# Side-chain replacements in a minibinder against a 30S ribosomal protein homolog

A surface that mixes charged side chains with exposed nonpolar groups poses a double problem, because a binder must cover the nonpolar parts without stranding the charges away from water or a partner. The site considered here, on a 30S ribosomal protein homolog from Bacillota, combines lysines, arginines and acidic residues with aromatic rings, valines and glycines.

Target sequence, possibly a single domain of the protein: MELNKEIIKGHVESIILSLLQEKDLYGYEISKLIRENSKEAFEVKDGTLYVVLKRLEKLGLVISYWGDCKSGGGRRKYFKITEDGVNYLKEKKSEWEFLKSIMNIFLGGE

Starting binder, 70 residues with three helices: HPSGFPEELYNEFVEAWMNRLAENDGDEDIDYEKVLRLAYEELVKKKPEEREIFKEILEEFIKNVKDYLQ

This is the structural model for those sequences.
Amino acid sequence: MELNKEIIKGHVESIILSLLQEKDLYGYEISKLIRENSKEAFEVKDGTLYVVLKRLEKLGLVISYWGDCKSGGGRRKYFKITEDGVNYLKEKKSEWEFLKSIMNIFLGGE
Amino acid sequence: HPSGFPEELYNEFVEAWMNRLAENDGDEDIDYEKVLRLAYEELVKKKPEEREIFKEILEEFIKNVKDYLQ
Repeated sequence: MELNKEIIKGHVESIILSLLQEKDLYGYEISKLIRENSKEAFEVKDGTLYVVLKRLEKLGLVISYWGDCKSGGGRRKYFKITEDGVNYLKEKKSEWEFLKSIMNIFLGGE
Repeated sequence: HPSGFPEELYNEFVEAWMNRLAENDGDEDIDYEKVLRLAYEELVKKKPEEREIFKEILEEFIKNVKDYLQ
């Protein structure tokens, strides 16, 4: 069973926000957790991930800050969910539950 | 680093790219590929000996962005 690319594309923001609700993460950690939590069924490529994170930041749903440098080179950029991001995620969870209830009427085992 | 790139250089690339994206916040239609190439050129000027690694990161990110935005 393959995930439809256009369907999942509309949900990547919610997936990222759900991870950031647990703790602040940098981009590599986010991509890793997506693969691990989906048991390798889904991934977001690194370049795509930063585009989505920048969009979330522009919308005020996350903020970013630079962490400590491990070895004197480039710093890790961490992302933190905002209060607006938490509210956005709550709305998306409600929409998802409603969608599931509608789809179950027509596609469920009834 | 599981991405297959040295973590230090990868983080420098991301930092350069994200800083340049912030400079374009006023634009409705960001040209992500153009900004990626500018970040690459900045880093190659700074660390020319790392050109090949930065080029590999650039090419991967451009592919990712193109696939996503298509």

All structures and outcomes below are computed predictions, and none has been tested experimentally. Each variant is built on the best design so far and compared with it, and its replacements are carried forward only where stated.

## Y10N

Incorporating Y10N is predicted to reduce affinity. In binder helix 1, Y10 both hydrogen-bonds to target D46 and rests against it. Asparagine keeps the hydrogen bond but loses the packing, which suggests that the ring contributes something a small polar group cannot supply.

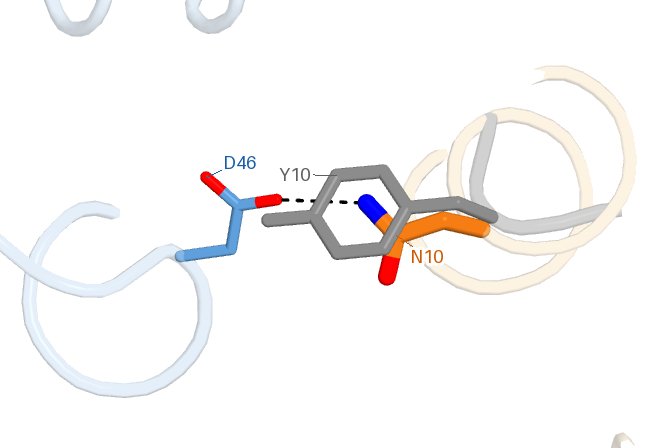
Y10N beside target D46, with the earlier binder laid onto the new pose, the old side chain in gray, the new one in orange and the target in blue. Here and below, any dashes link polar atoms that lie close in one sampled model; only those that persist from model to model count as bonds in the text.

## E12I+Y68F

Given E12I+Y68F, binding is expected to diminish. In helix 1, isoleucine lies against target G73 just as glutamate does. In helix 3, F68 retains the backbone hydrogen bond to target K9 and the packing against K9, T48 and V52, but loses the tyrosine's contact with V51 and its hydrogen bond to R55. The missing hydroxyl is a plausible cause, although the effects of the two replacements cannot be separated.

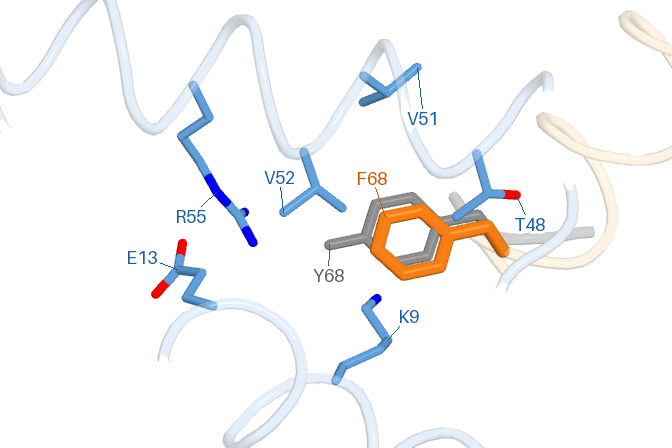
Y68F with target K9, E13, T48, V51, V52 and R55.

## G26E

Between G26E and the best design so far, the predicted binding advantage goes to the variant. Neither residue at this binder loop position has a lasting contact with the target, so contacts do not explain the gain. Glutamate may restrict the loop or complement the site's positive charge from a distance. G26E is carried forward.

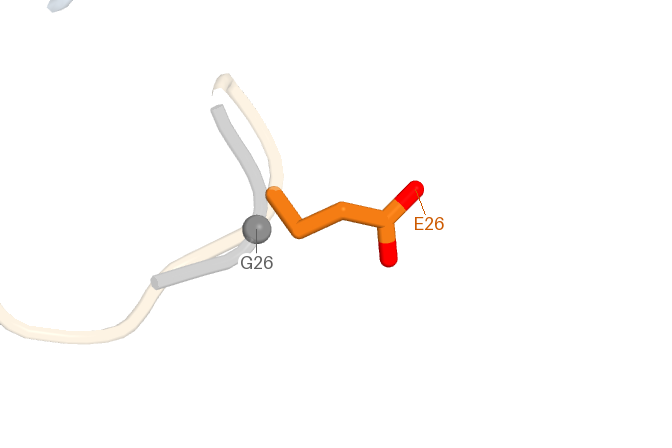
G26E, with no target residue near enough to be drawn.

## Y32R

It would seem that Y32R leaves predicted affinity much lower. In helix 2, Y32 lies against target V51, whereas the arginine variant cannot be placed reliably on the target. Its contacts are therefore unknown, but a flexible cation is probably a poor substitute for a ring beside a valine, especially with target K54 nearby.

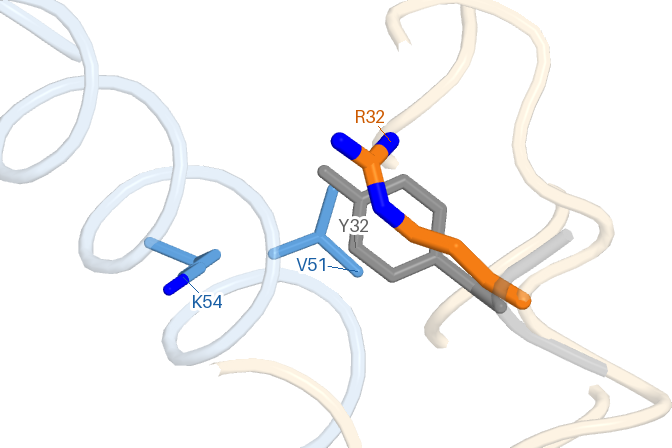
Y32R laid onto the earlier design's pose, with target V51 and K54.

## V14F

Against the target, the V14F variant is predicted to perform far worse than the best design so far. V14, in helix 1, sits against target Y50, and with phenylalanine there no dependable arrangement of the complex emerges. The likely reading is that the space accommodates a small branched side chain but not a ring.

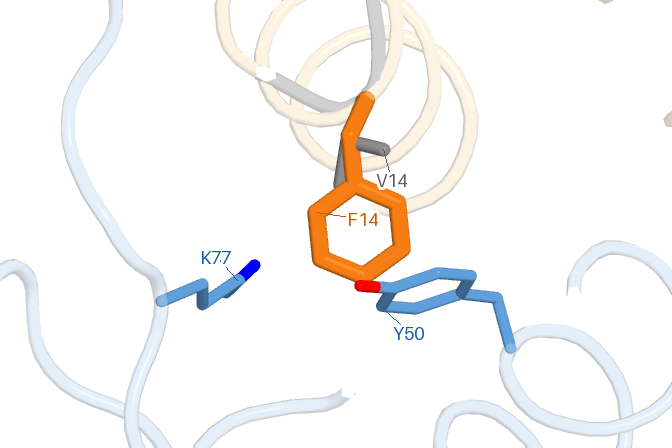
V14F laid onto the earlier design's pose, with target Y50 and K77.

## E7S

Incorporating E7S is expected to lower affinity. E7, early in helix 1, forms a salt bridge with target R76. Serine is short and neutral and makes no persistent contact, so loss of the charge pair may account for the result.

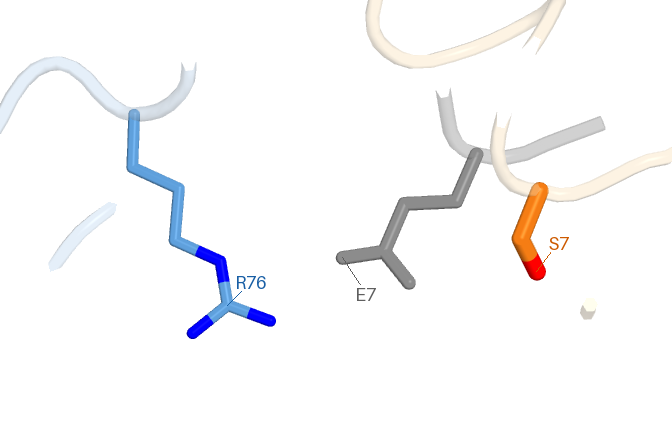
E7S with target R76.

## E7R

Given E7R, the model expects weaker binding. The salt bridge to target R76 gives way to a close approach of like charges. Together with E7S, this suggests that an acid suits binder position 7 better than a small neutral or a basic residue.

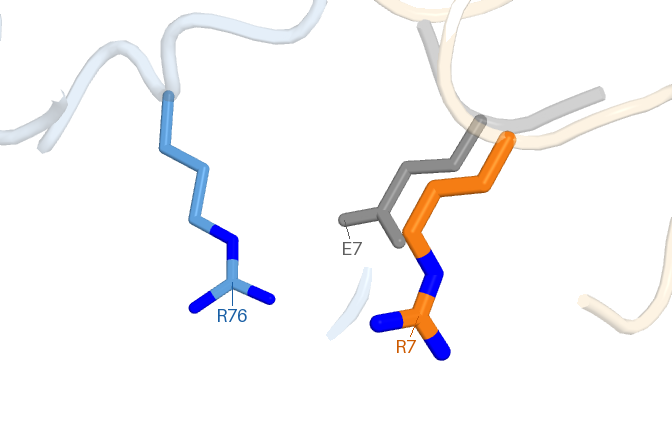
E7R with target R76.

## M18I

M18I versus the best design so far is a tie in predicted binding. In helix 1, isoleucine keeps methionine's contacts with target Y50 and K77 and adds W66. Elsewhere, binder W17 gains a hydrogen bond to the target G47 backbone, while binder L21 and V65 meet target Y50 and G47, respectively. Binder P2, E7 and N11 lose their respective interactions with target Y28, R76 and G74 (packing, in the last case), so gains and losses may cancel. M18 stays.

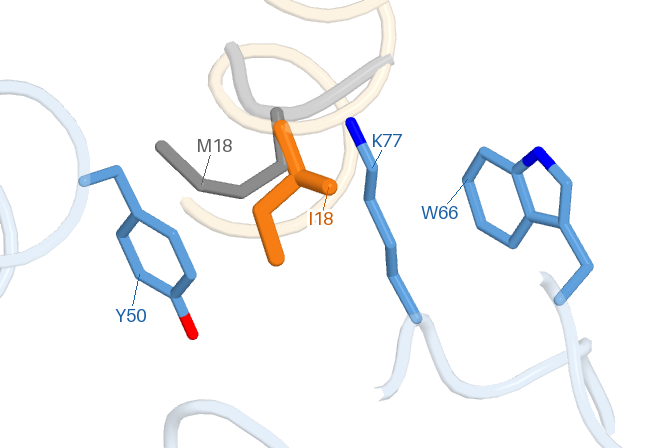
M18I with target Y50, W66 and K77, the earlier binder laid onto the new pose.

## E28A

E28A appears to leave computed affinity lower. Binder loop residue E28 only grazes target K58, whereas A28 hydrogen-bonds to it through the backbone. The contacts alone do not explain the decline, which might reflect the removal of a negative charge near the lysine.

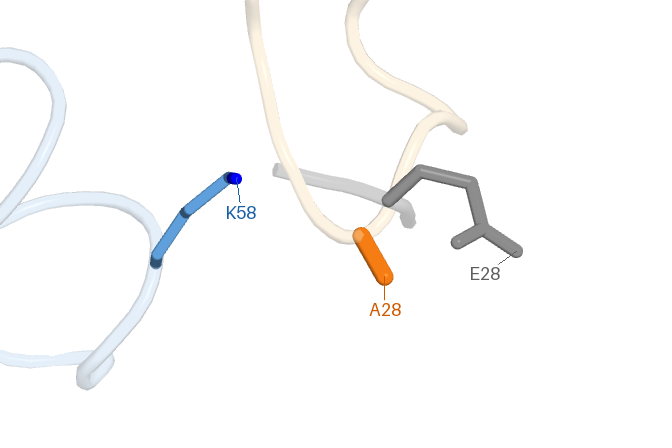
E28A with target K58, the earlier binder laid onto the new pose.

## W17Y

The W17Y variant performs far worse in modelled binding than the best design so far. From helix 1, W17 spans target G47, Y50 and V51. Tyrosine touches G47 and hydrogen-bonds to its backbone but reaches neither Y50 nor V51, and binder N11 no longer packs against target G74. The new hydrogen bond apparently cannot make up for the broad nonpolar cover of the indole.

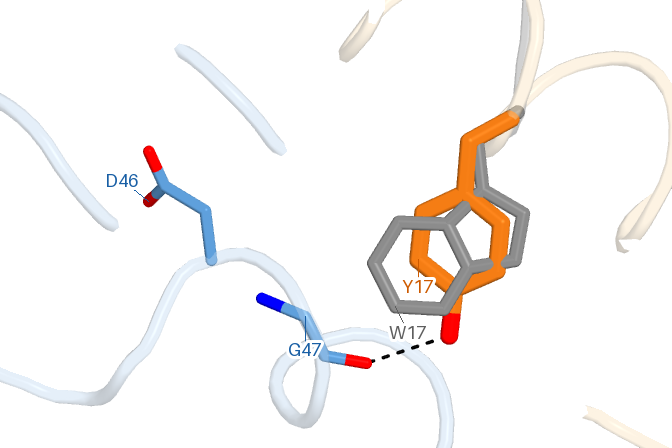
W17Y with target D46 and G47, the earlier binder laid onto the new pose.

## N64D

Incorporating N64D is not predicted to alter affinity appreciably. In helix 3, both residues lie against target K45 and G47, hydrogen-bond to the G47 backbone and use their own backbone to bond with target T48. The added charge brings no evident benefit despite the neighboring lysine, and N64 stays.

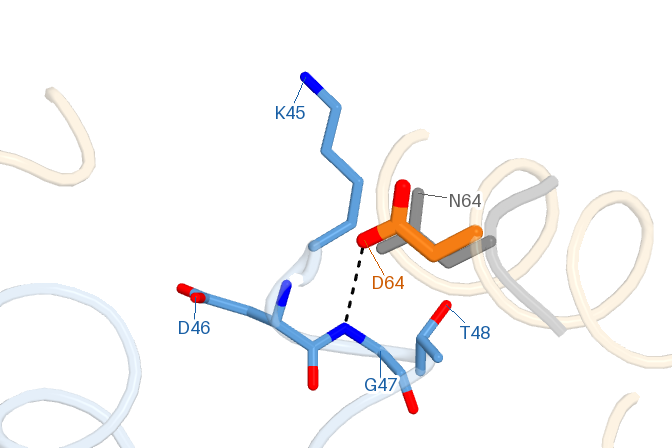
N64D with target K45, D46, G47 and T48.

## F61L+V65M

Given F61L+V65M, both in helix 3, binding is expected to fall sharply. F61 covers target D46 and G47, but leucine reaches only D46. M65 keeps valine's contact with target V51 and extends to G47. Binder N64 loses its hydrogen bond to the target G47 backbone, while binder Y32 gains contact with target K54. A disturbed fit around the glycine is a reasonable inference, though neither replacement can be blamed alone.

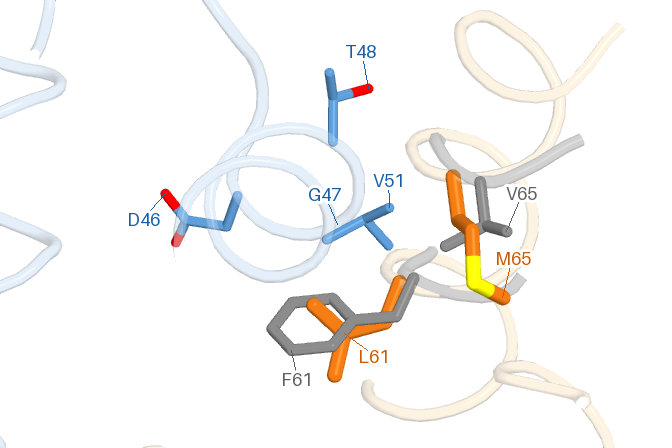
F61L+V65M with target D46, G47, T48 and V51.

## E8Y+Y68E

With E8Y+Y68E, the predicted binding advantage remains with the best design so far. In helix 1, E8 touches target G73 and shares a backbone hydrogen bond with G74, whereas Y8 has no stable contact. In helix 3, E68 forms a salt bridge with target R55 and still meets T48 and V51, but gives up K9 and V52.

The whole binder also shifts. Its N11 and V14 move against target Y28 and N11 bonds to target R35, while binder P2 leaves Y28 and binder E7 leaves target R76. The new salt bridge evidently does not offset the other changes, whose cost cannot be assigned to either replacement.

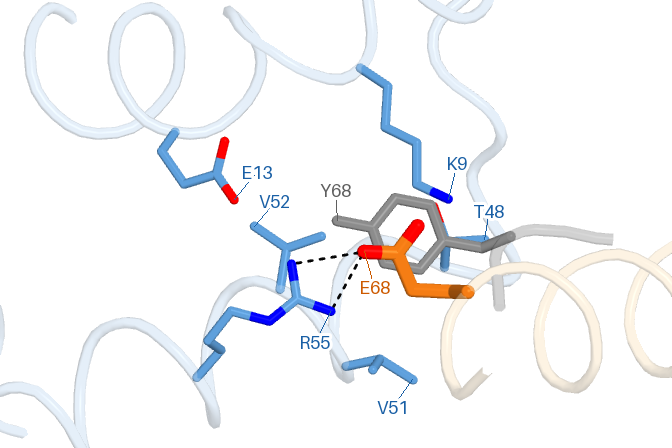
Y68E with target K9, E13, T48, V51, V52 and R55.

## E12Q

It would seem that E12Q leaves predicted affinity about where it was. In the best design so far, E12 of helix 1 rests against target G74. Glutamine instead meets target G73 and hydrogen-bonds to the G72 backbone. These arrangements along the glycine loop appear roughly equivalent, and E12 stays.

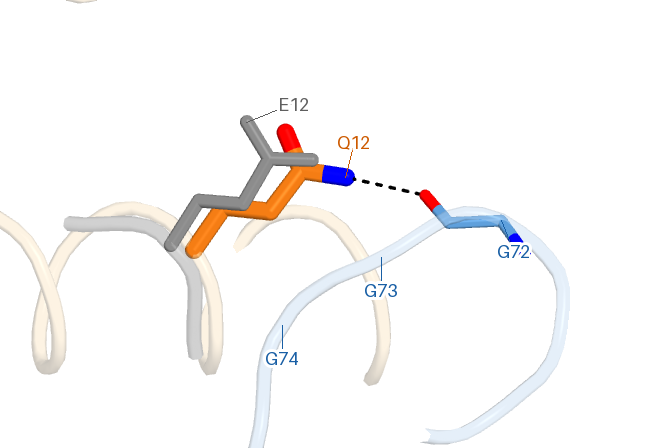
E12Q with target G72, G73 and G74.

## A22D

Against the target, the A22D variant is predicted to outperform the best design so far. A22, in helix 1, scarcely reaches target K54, whereas aspartate forms salt bridges with K54 and K77. Binder Y32 also comes to rest against target K54. Pairing with the lysines probably outweighs repulsion from the nearby target E57. A22D is carried forward alongside G26E.

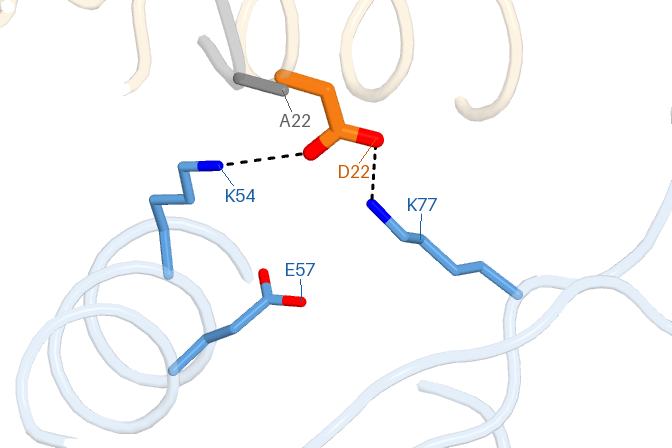
A22D with target K54, E57 and K77.

## D29P

Incorporating D29P is expected to leave affinity essentially unchanged. Neither residue at this binder loop position engages the target steadily. Elsewhere, binder E28 gains a salt bridge to target K58 as binder D27 loses its backbone hydrogen bond to that lysine, and packing is both gained and lost along the helices. The loop seems to tolerate proline without profiting from it, and D29 stays.

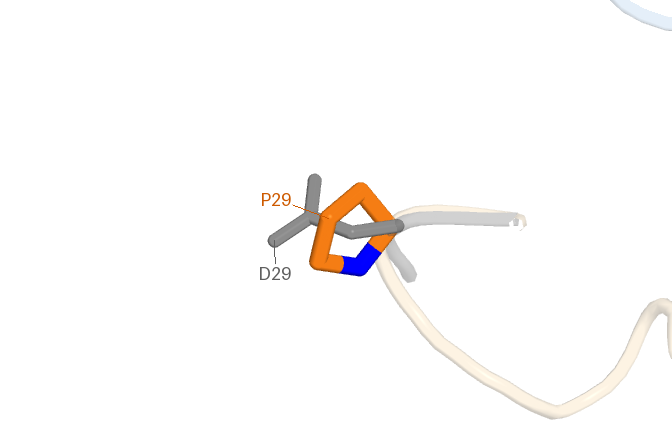
D29P, with no target residue near enough to be drawn.

## E15D

Given E15D, the model expects diminished binding. From helix 1, E15 lies against target W66 and R75, forms a salt bridge with R75 and hydrogen-bonds to its backbone. Aspartate keeps only the W66 contact, and binder N11 and E12 lose packing against the target's glycine loop, although binder Y10 and N19 gain some elsewhere. Since the charge is the same, the shorter reach is the likely cause.

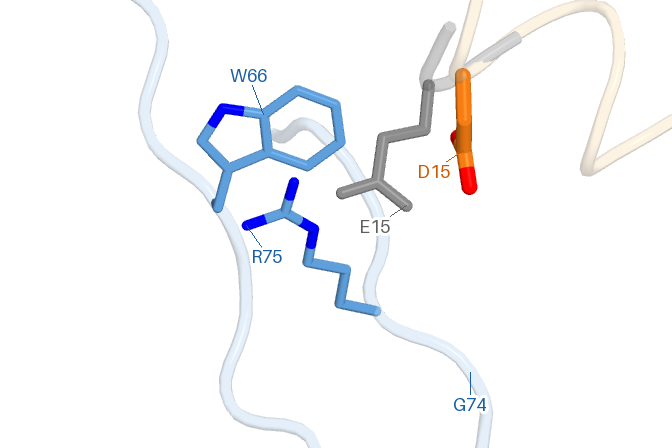
E15D with target W66, G74 and R75.

## M18L+N64Q

Comparing M18L+N64Q with the best design so far gives the variant the advantage in predicted binding. L18, in helix 1, meets target Y50, W66 and K77, as methionine does in this background. Q64, in helix 3, preserves asparagine's interactions with target K45, G47 and T48.

The changes lie elsewhere. Binder N11 and N19 gain packing against target G73 and W66, respectively, binder N11 and E12 lose it at target G74, the salt bridge from binder E7 disappears, and binder D25 approaches the like charge of target E57. These contacts offer no clear explanation, and neither replacement can be credited separately. Both are carried forward.

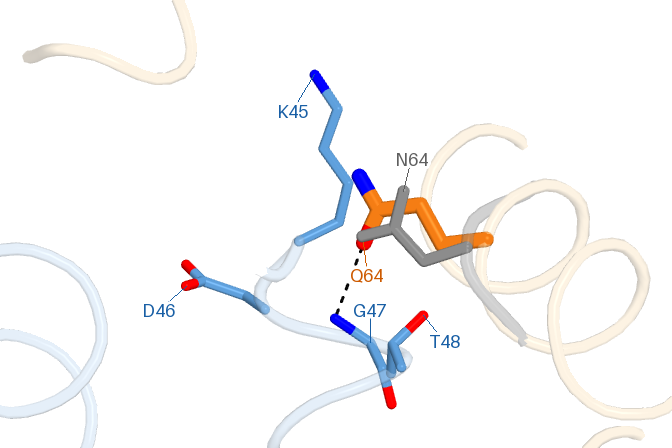
N64Q with target K45, D46, G47 and T48.

## M18L+A22D+G26E+N64Q and the preferences of the site

The best design overall carries M18L+A22D+G26E+N64Q. It is predicted to bind far better than the starting binder, and its interface is modelled with confidence.

Final sequence: HPSGFPEELYNEFVEAWLNRLDENDEDEDIDYEKVLRLAYEELVKKKPEEREIFKEILEEFIKQVKDYLQ

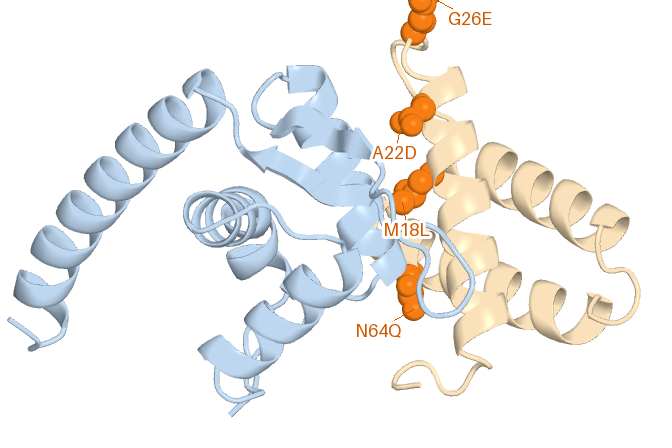
The final complex, with the target in pale blue, the binder in pale orange and the side chains that differ from the start as orange spheres.

The predictions favor a closely fitted nonpolar center over target G47, Y50 and V51. On the binder, this means a small branched residue at 14, tryptophan at 17, an aliphatic chain or methionine at 18, and tyrosine at 32. F61 and V65 are best kept as a pair. Tyrosine is preferred to asparagine at 10 and also seems suited to 68, although that position is changed only together with others.

Around this center, the predictions favor acidic binder residues that can reach the target's basic groups, notably glutamate at 15 for target R75 and aspartate at 22 for target K54 and K77. Glutamate is also preferred at binder positions 7, 26 and 28, even though none holds a steady contact in the final complex. Position 64 accepts several polar side chains that preserve the hydrogen bond to the target G47 backbone.

The changes the predictions most disfavor are a bulky ring at binder position 14, a smaller ring at 17, a positive charge at 32 and the joint repacking of 61 and 65. Shortening the acid at 15 or removing the negative charge at 7 or 28 is also best avoided.